An aspartate at the edge of a largely nonpolar patch is the distinctive residue of this site on a nuclear transport factor 2 family protein from Actinomycetes. Here a 64-residue helical minibinder is varied against that target. All structures and binding effects described below come from computation, and none has been measured.

Target sequence: MNTSYAPYEPALLPDAVTRYLQRSGENPDREAVASAFATDAVVEDAGSTYTGVSEIRDWIAGSSAEYTYTTTHIGQQQIGDAEWIVVGHLEGDFPGGTVDLRFHFTLEGDRIRSLVIAP

Starting binder sequence: SYWARRIAEVEKLPEKEQAEFYGDLYQMLKRELEVEGVEDPELERLFEFAKMQVFIAIHRPKRR

Modelled complex:
């Protein structure tokens, strides 16, 4: 770990965050991923914005399969009472072969109100 | 600048070749900045730009 992140320790993350993070696993439960979000949640991913349950469900279901890669979560940081960053290390057949992404969660109650995915 | 002109040339290429350029650039700059400890604000900005281009290539939704 680290310049600024603690080691990845999912037992210390909010349940909603870990429900989202299993999306990158081998057999994700996409309904559990969708249920992690508040009904008025906003996702920003790769320059696109998805607002609300319907758009977020479509976003969860509609990923391109152009590249094959694995994600290993390698770090986390709580940066506010309801704000967390998790770092994912992607490795695969995309150009460059590896990249680290930051998943920035803001929670409302026990659900994700905002998620920004960025490098 | 050199990098602005190089990027303008790359932008004329097919999307897959552009992604390959940015993947290579990202890895080169990661080594220089993170392993060799080079401190250069222009290279830091270029690194973040290349990283963003790799991210976009991986996560771009298919819309066509």
């Amino acid at each position: 770990m680290n310049t600024s992140y603690a080691p990845y320790e999912p037992a210390l993350l909010p349940d909603a965050v870990t429900r989202y993070l299993q999306r990158s696993g081998e057999n994700p439960d996409r309904e559990a991923v969708a249920s992690a979000f508040a009904t008025d949640a906003v996702v920003e991913d790769a320059g696109s914005t998805y607002t609300g349950v319907s758009e977020i469900r479509d976003w969860i279901a509609g990923s391109s399969a152009e590249y094959t890669y694995t994600t290993t979560h390698i770090g986390q940081q709580q940066i506010g009472d309801a704000e967390w960053i998790v770092v994912g290390h992607l490795e695969g057949d995309f150009p460059g072969g590896t990249v680290d992404l930051r998943f920035h969660f803001t929670l409302e109650g026990d659900r994700i109100r905002s998620l920004v995915i960025a490098p | 600048s050199y990098w602005a002109r190089r990027i303008a040339e790359v932008e004329k290429l097919p999307e897959k070749e552009q992604a390959e350029f940015y993947g290579d650039l990202y890895q080169m700059l990661k080594r220089e900045l993170e392993v060799e400890g080079v401190e250069d604000p222009e290279l830091e900005r270029l690194f973040e730009f290349a990283k963003m281009q790799v991210f976009i290539a991986i996560h771009r939704p298919k819309r066509r």

The binder's third helix initially lays Val54, Phe55 and Ile58 on the nonpolar patch, while its His59 hydrogen-bonds to the aspartate, target Asp45. Its second helix rests against the target loop containing Pro95 and Gly96. Every substitution is in the binder, and each candidate is built on and compared with the baseline, the best design up to that point.

The candidate carrying p.Lys16Val and p.Gly23Asn is predicted to bind more weakly than the baseline. It cannot be placed on the target with confidence. Binder Lys16 has no lasting contact, whereas Gly23 grazes target Pro95 and Gly96. Adding a side chain there may crowd the loop, although the two effects cannot be separated.

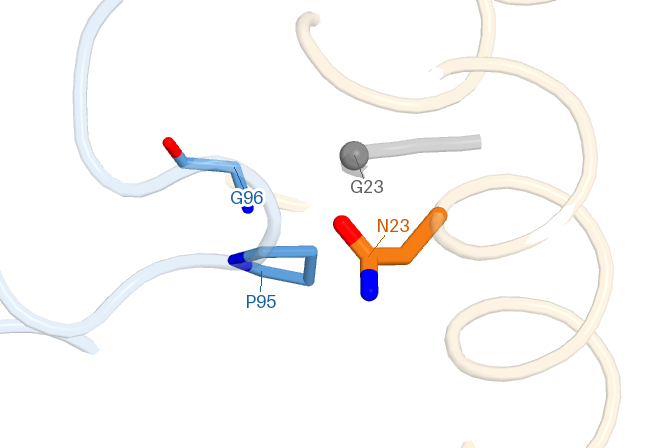
Close-up of p.Gly23Asn near Pro95 and Gly96, with the old residue in gray, the new in orange and target residues in blue. Here and below, any dashes link polar atoms that lie close in one sampled model; the description keeps to bonds found in a majority of the models.

In the calculations, p.Lys51Glu is predicted to strengthen binding. Lysine lies against target Val99 and Pro119, and glutamate retains only Pro119. Binder Tyr26 gains a hydrogen bond to the backbone of target Thr98, while binder Gln27 loses one to that residue. These contacts do not clearly explain the gain. Glu51 enters the baseline.

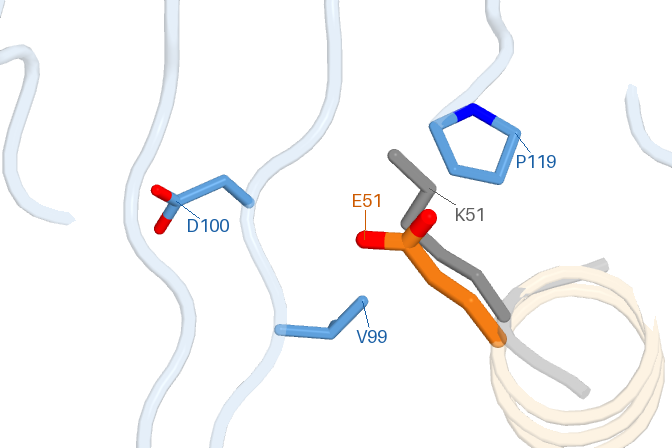
Close-up of p.Lys51Glu with target Val99, Asp100 and Pro119.

In the presence of p.Glu48Asp and p.Glu51Trp, predicted binding appears greatly diminished. No reliable arrangement of the complex emerges. Binder Glu48 has no steady partner, so the likelier cause is the bulky indole replacing Glu51 beside target Pro119, though the shorter aspartate could also unsettle the helix.

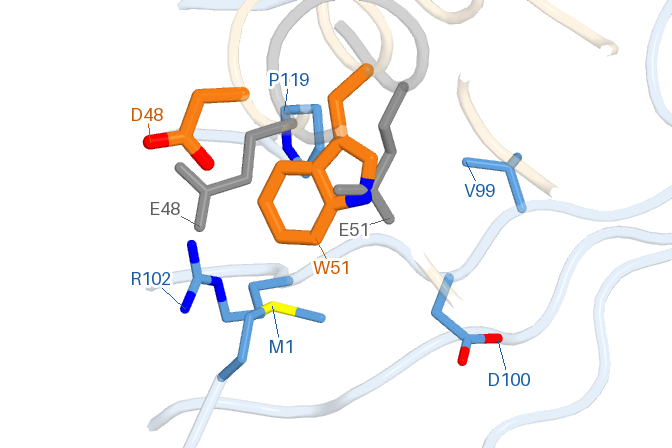
Close-up of p.Glu51Trp and p.Glu48Asp with target residues including Val99, Arg102 and Pro119.

The pair p.Ile56Leu and p.Lys62Ser is evaluated for its effect on binding, and the computed call is neutral. Leucine sits more fully against target Ala46 than isoleucine does, while serine gives up lysine's faint contact with target Ser64, Ala65 and Glu66. Hydrogen bonding to target Thr98 reverts from binder Tyr26 to Gln27. These small shifts may cancel, and the baseline stands.

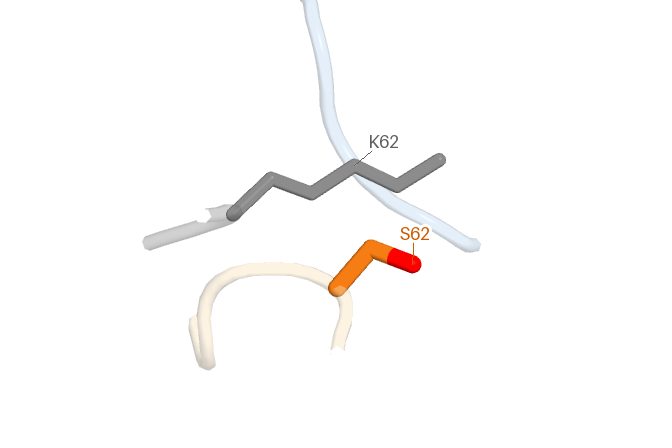
Close-up of p.Lys62Ser, with the old binder laid onto the new pose and no target residue near enough to draw.

Against the baseline, the p.Ile58Pro candidate loses heavily on predicted affinity. Binder Ile58 nestles among target Tyr69, Leu90 and Phe94, and with proline the binding mode becomes uncertain. Proline lacks the amide hydrogen needed for helical hydrogen bonding, so it probably distorts the main binding helix.

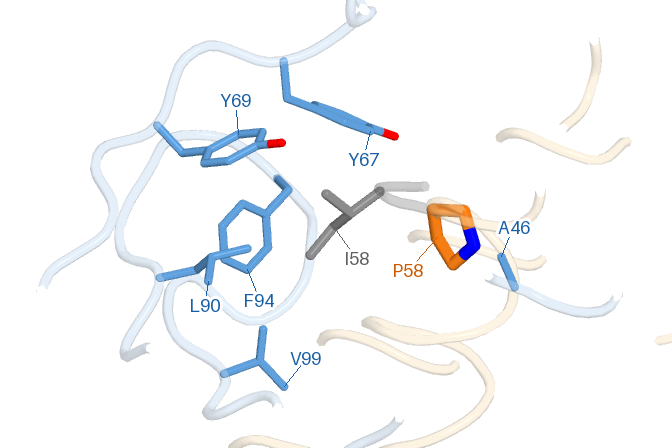
Close-up of p.Ile58Pro laid onto the earlier design's pose, with target residues including Tyr69, Leu90 and Phe94.

In models of the complex, the p.Glu20Leu candidate is predicted to bind about as favorably as the baseline. Leucine turns a glancing contact with target Pro95 into nonpolar packing, but this peripheral contact apparently adds little. The binder keeps Glu20.

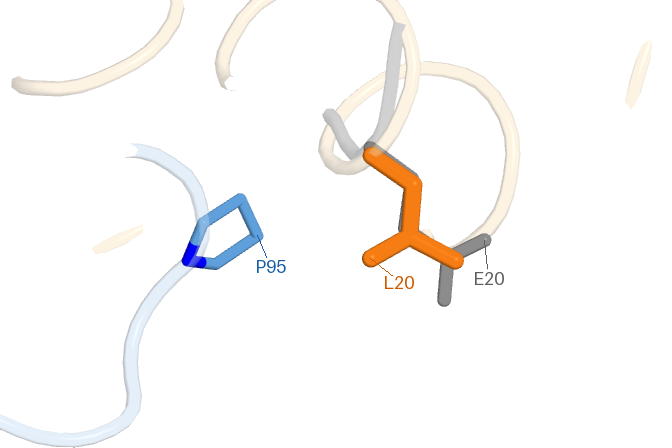
Close-up of p.Glu20Leu with target Pro95.

The candidate with p.Phe55Tyr and p.His59Lys is expected to bind much more strongly than the baseline. Tyrosine preserves the phenylalanine's packing against target Ala46, Leu101, Ile117, Ala118 and Pro119, and adds a hydrogen bond to target Asp45. Lysine replaces histidine's hydrogen bond to the same aspartate with a salt bridge. A hydroxyl donor and a positive charge both suit a carboxylate, which plausibly explains the gain, although their shares are unknown. Both are carried forward.

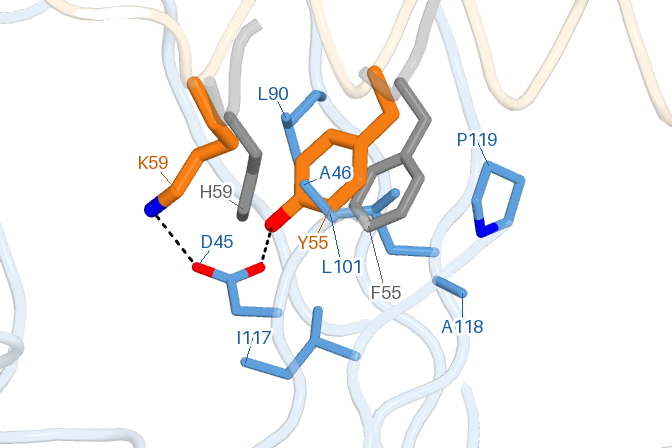
Close-up of p.Phe55Tyr and p.His59Lys with target residues including Asp45, Ala46, Leu101 and Ile117.

Together, p.Glu20Asn and p.Ile56Thr are predicted to weaken binding. Asparagine, like glutamate, only skims target Pro95. The smaller, more polar threonine loosens isoleucine's packing on target Ala46, and binder Tyr26 slips off target Gly96. Lost nonpolar contact is a reasonable, though unisolated, explanation.

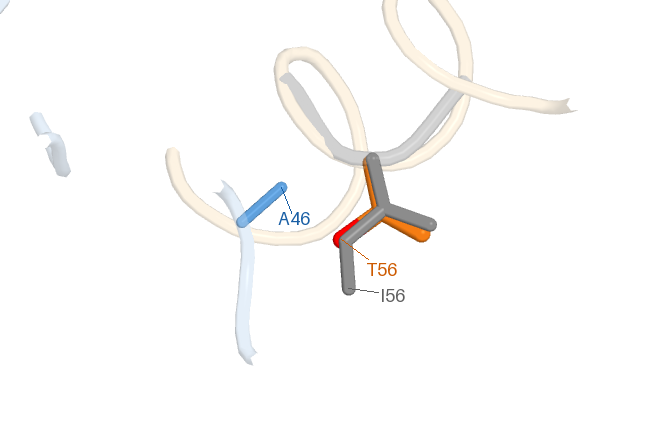
Close-up of p.Ile56Thr with target Ala46.

With p.Ile58Met and p.Lys62Arg present, modelled binding appears sharply reduced. Methionine still meets target Tyr69, Leu90 and Phe94, and arginine meets target Glu66 as lysine does. However, binder Glu51 loses a contact it had regained with target Val99, and Tyr55 loses target Ala118. The longer methionine might displace the helix, but the contacts hardly account for so large a drop.

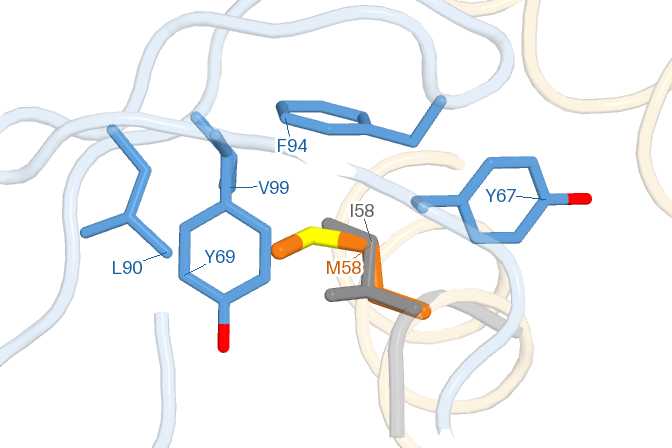
Close-up of p.Ile58Met with target residues including Tyr69, Leu90 and Phe94.

When p.Gly23Val and p.Tyr55Arg are assessed together, the predicted effect on binding is strongly unfavorable. The complex has no dependable geometry. Arginine could in principle pair with target Asp45, but it puts a charge where the tyrosine ring covers nonpolar residues such as target Leu101 and Ile117. Valine again adds bulk beside target Pro95 and Gly96. Either could be responsible.

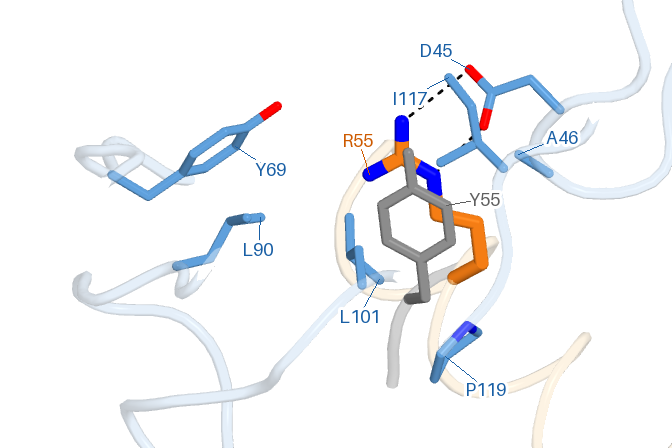
Close-up of p.Tyr55Arg with target residues including Asp45, Leu101 and Ile117.

The candidate combining p.Lys30Glu and p.Tyr55Ile falls behind the baseline on predicted affinity. Glutamate abandons lysine's light contact with target Thr98. Isoleucine packs against target Val99, Leu101 and Pro119, but forfeits the tyrosine's contacts with Ala46, Ile117 and Ala118 and its hydrogen bond to Asp45. Binder Tyr26 also loses its hold on target Gly96 and Thr98.

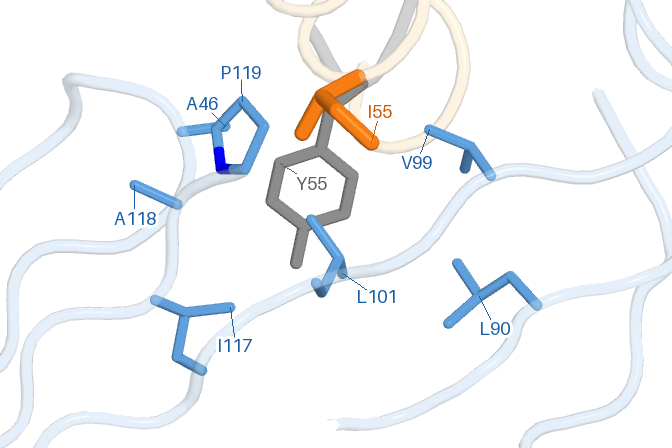
Close-up of p.Tyr55Ile with target residues including Ala46, Val99, Leu101 and Pro119.

Modelled on its own, p.Tyr55Ile binds less favorably than the baseline. The same contacts disappear at binder position 55, while Tyr26 keeps its hydrogen bond to target Thr98. This substitution is therefore sufficient for a loss. Hydrophobicity alone seems inadequate here, probably because isoleucine has neither the ring's reach nor a donor for target Asp45.

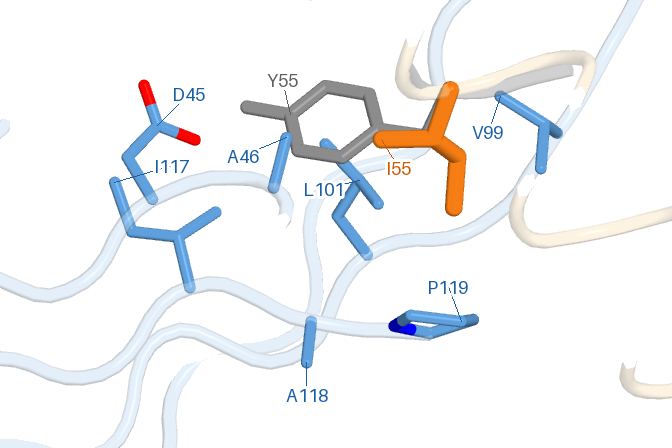
Close-up of p.Tyr55Ile with target residues including Asp45, Leu101 and Ile117.

The candidate bearing p.Tyr26Gln and p.Ile58Trp is expected to bind far more weakly than the baseline. Glutamine keeps the hydrogen bond to the backbone of target Thr98 but loses the ring's packing on Gly96. Tryptophan adds target Tyr67 to isoleucine's partners, yet binder Val54 shifts from target Phe94 to Pro95, Tyr55 leaves Ala118, and Ile56 leaves Ala46. This suggests that an oversized side chain pushes the helix out of place, though the glutamine may contribute.

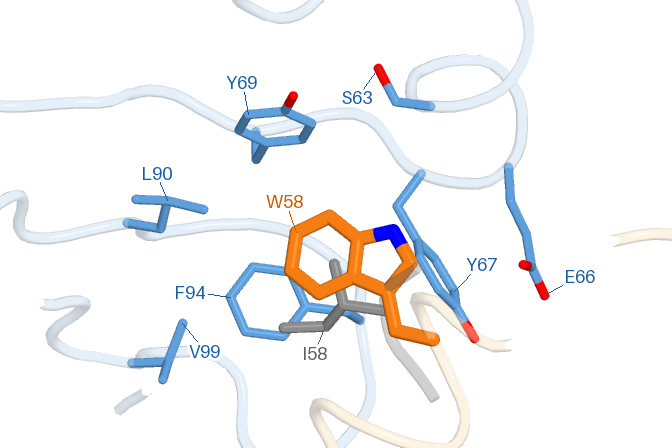
Close-up of p.Ile58Trp with target residues including Tyr67, Tyr69, Leu90 and Phe94.

The calculations predict that p.Ile58Val with p.Lys59Arg strengthens binding. Valine retains contact with target Tyr69, Leu90 and Phe94. Arginine keeps the salt bridge to target Asp45, packs against Leu101 and hydrogen-bonds to Tyr69, despite approaching the like charge of target Arg23. Binder Tyr55 gains hydrogen bonds to the backbone of target Ala46 and Ile117, and Val54 picks up target Val99. The smaller valine may let the helix settle while the guanidinium group serves several partners, but neither is tested alone. Both join the baseline.

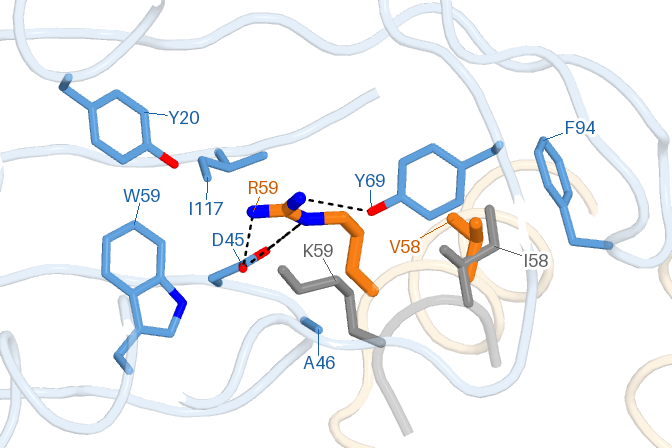
Close-up of p.Lys59Arg and p.Ile58Val with target residues including Asp45, Tyr69 and Phe94.

In the presence of p.Glu32Met, computed binding appears essentially unaffected. Neither side chain at this second-helix position engages the target steadily, and the small packing gains elsewhere evidently count for little. The binder retains Glu32.

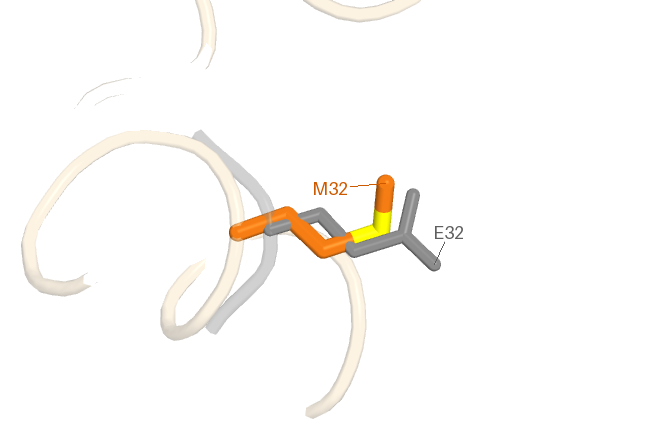
Close-up of p.Glu32Met, with no target residue near enough to draw.

For p.Arg59Glu, the computed verdict on binding is unfavorable. The salt bridge to target Asp45 gives way to neighboring negative charges, and the hydrogen bond to target Tyr69 disappears. Binder Tyr55 also loses its bonds to the target backbone. This single change supports the inference that position 59 should complement Asp45, even with target Arg23 nearby.

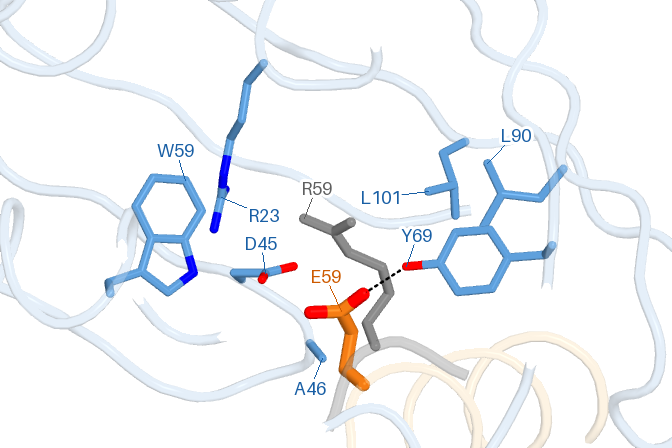
Close-up of p.Arg59Glu with target residues including Arg23, Asp45 and Tyr69.

Against the baseline, the candidate with p.Glu51Val and p.Val54Leu loses on predicted affinity. Valine at 51 still touches target Pro119, but leucine at 54 trades target Phe94 and Val99 for Pro95. Binder Val58 loses target Leu90, and Tyr26 loses Gly96 and Thr98. The larger leucine may be ill suited to this space, although an effect from position 51 cannot be excluded.

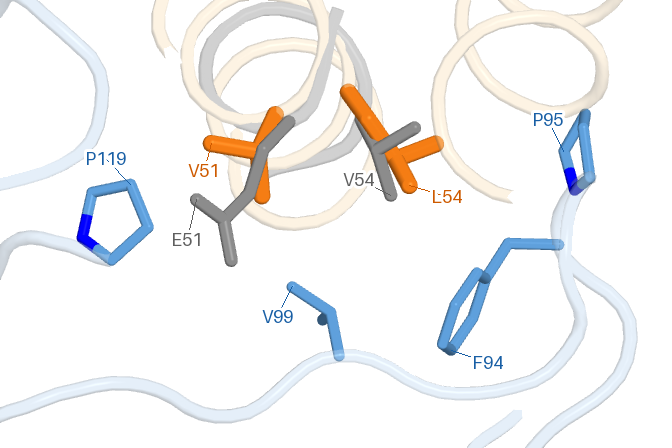
Close-up of p.Val54Leu and p.Glu51Val with target Phe94, Pro95, Val99 and Pro119.

In the modelled complex, the p.Lys30Pro candidate binds less favorably than the baseline. Binder Lys30 by now hydrogen-bonds to target Thr98, whereas proline makes no steady contact, and binder Ile56 comes away from target Ala46. Both the missing bond and strain in the second helix are plausible causes.

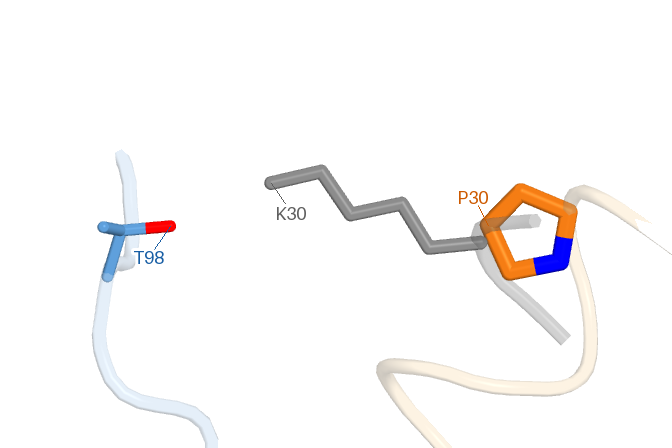
Close-up of p.Lys30Pro with target Thr98.

The best design overall carries p.Lys51Glu, p.Phe55Tyr, p.Ile58Val and p.His59Arg. It is predicted to bind far better than the starting design, and its interface is modelled with confidence.

Final binder sequence: SYWARRIAEVEKLPEKEQAEFYGDLYQMLKRELEVEGVEDPELERLFEFAEMQVYIAVRRPKRR

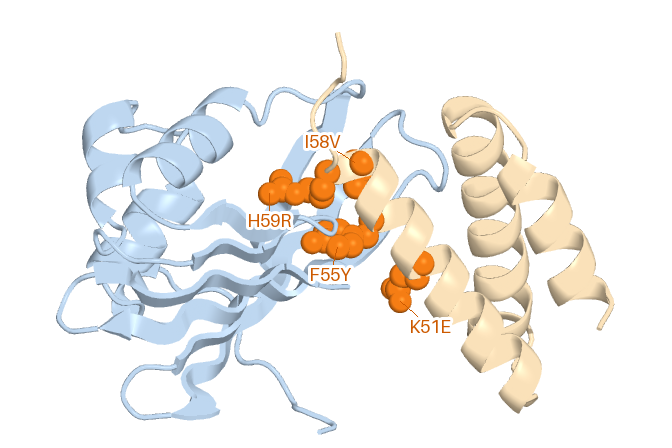
The whole final complex, with the target in pale blue, the binder in pale orange and side chains that differ from the start as orange spheres.

For this target, the predictions favor a binder helix that covers the nonpolar patch while supplying polar partners to target Asp45. Binder position 55 does best with tyrosine, whose ring spans target Leu101, Ile117 and Pro119 and whose hydroxyl can reach the aspartate. Position 59 favors a positive side chain, with arginine also reaching target Tyr69. Compact, branched nonpolar residues suit positions 54 and 58 around target Phe94, and isoleucine or leucine at 56 covers target Ala46. Glutamate is preferred to lysine at 51 for unclear reasons. On the second helix, Tyr26, Gln27 and Lys30 hold target Gly96 and Thr98.

The predictions disfavor proline within the binding helices, a negative charge at 59 and isoleucine at 55. On the weaker evidence of paired substitutions, they also argue against arginine at 55, tryptophan at 51, longer or bulkier residues at 54 and 58, and replacing Gly23.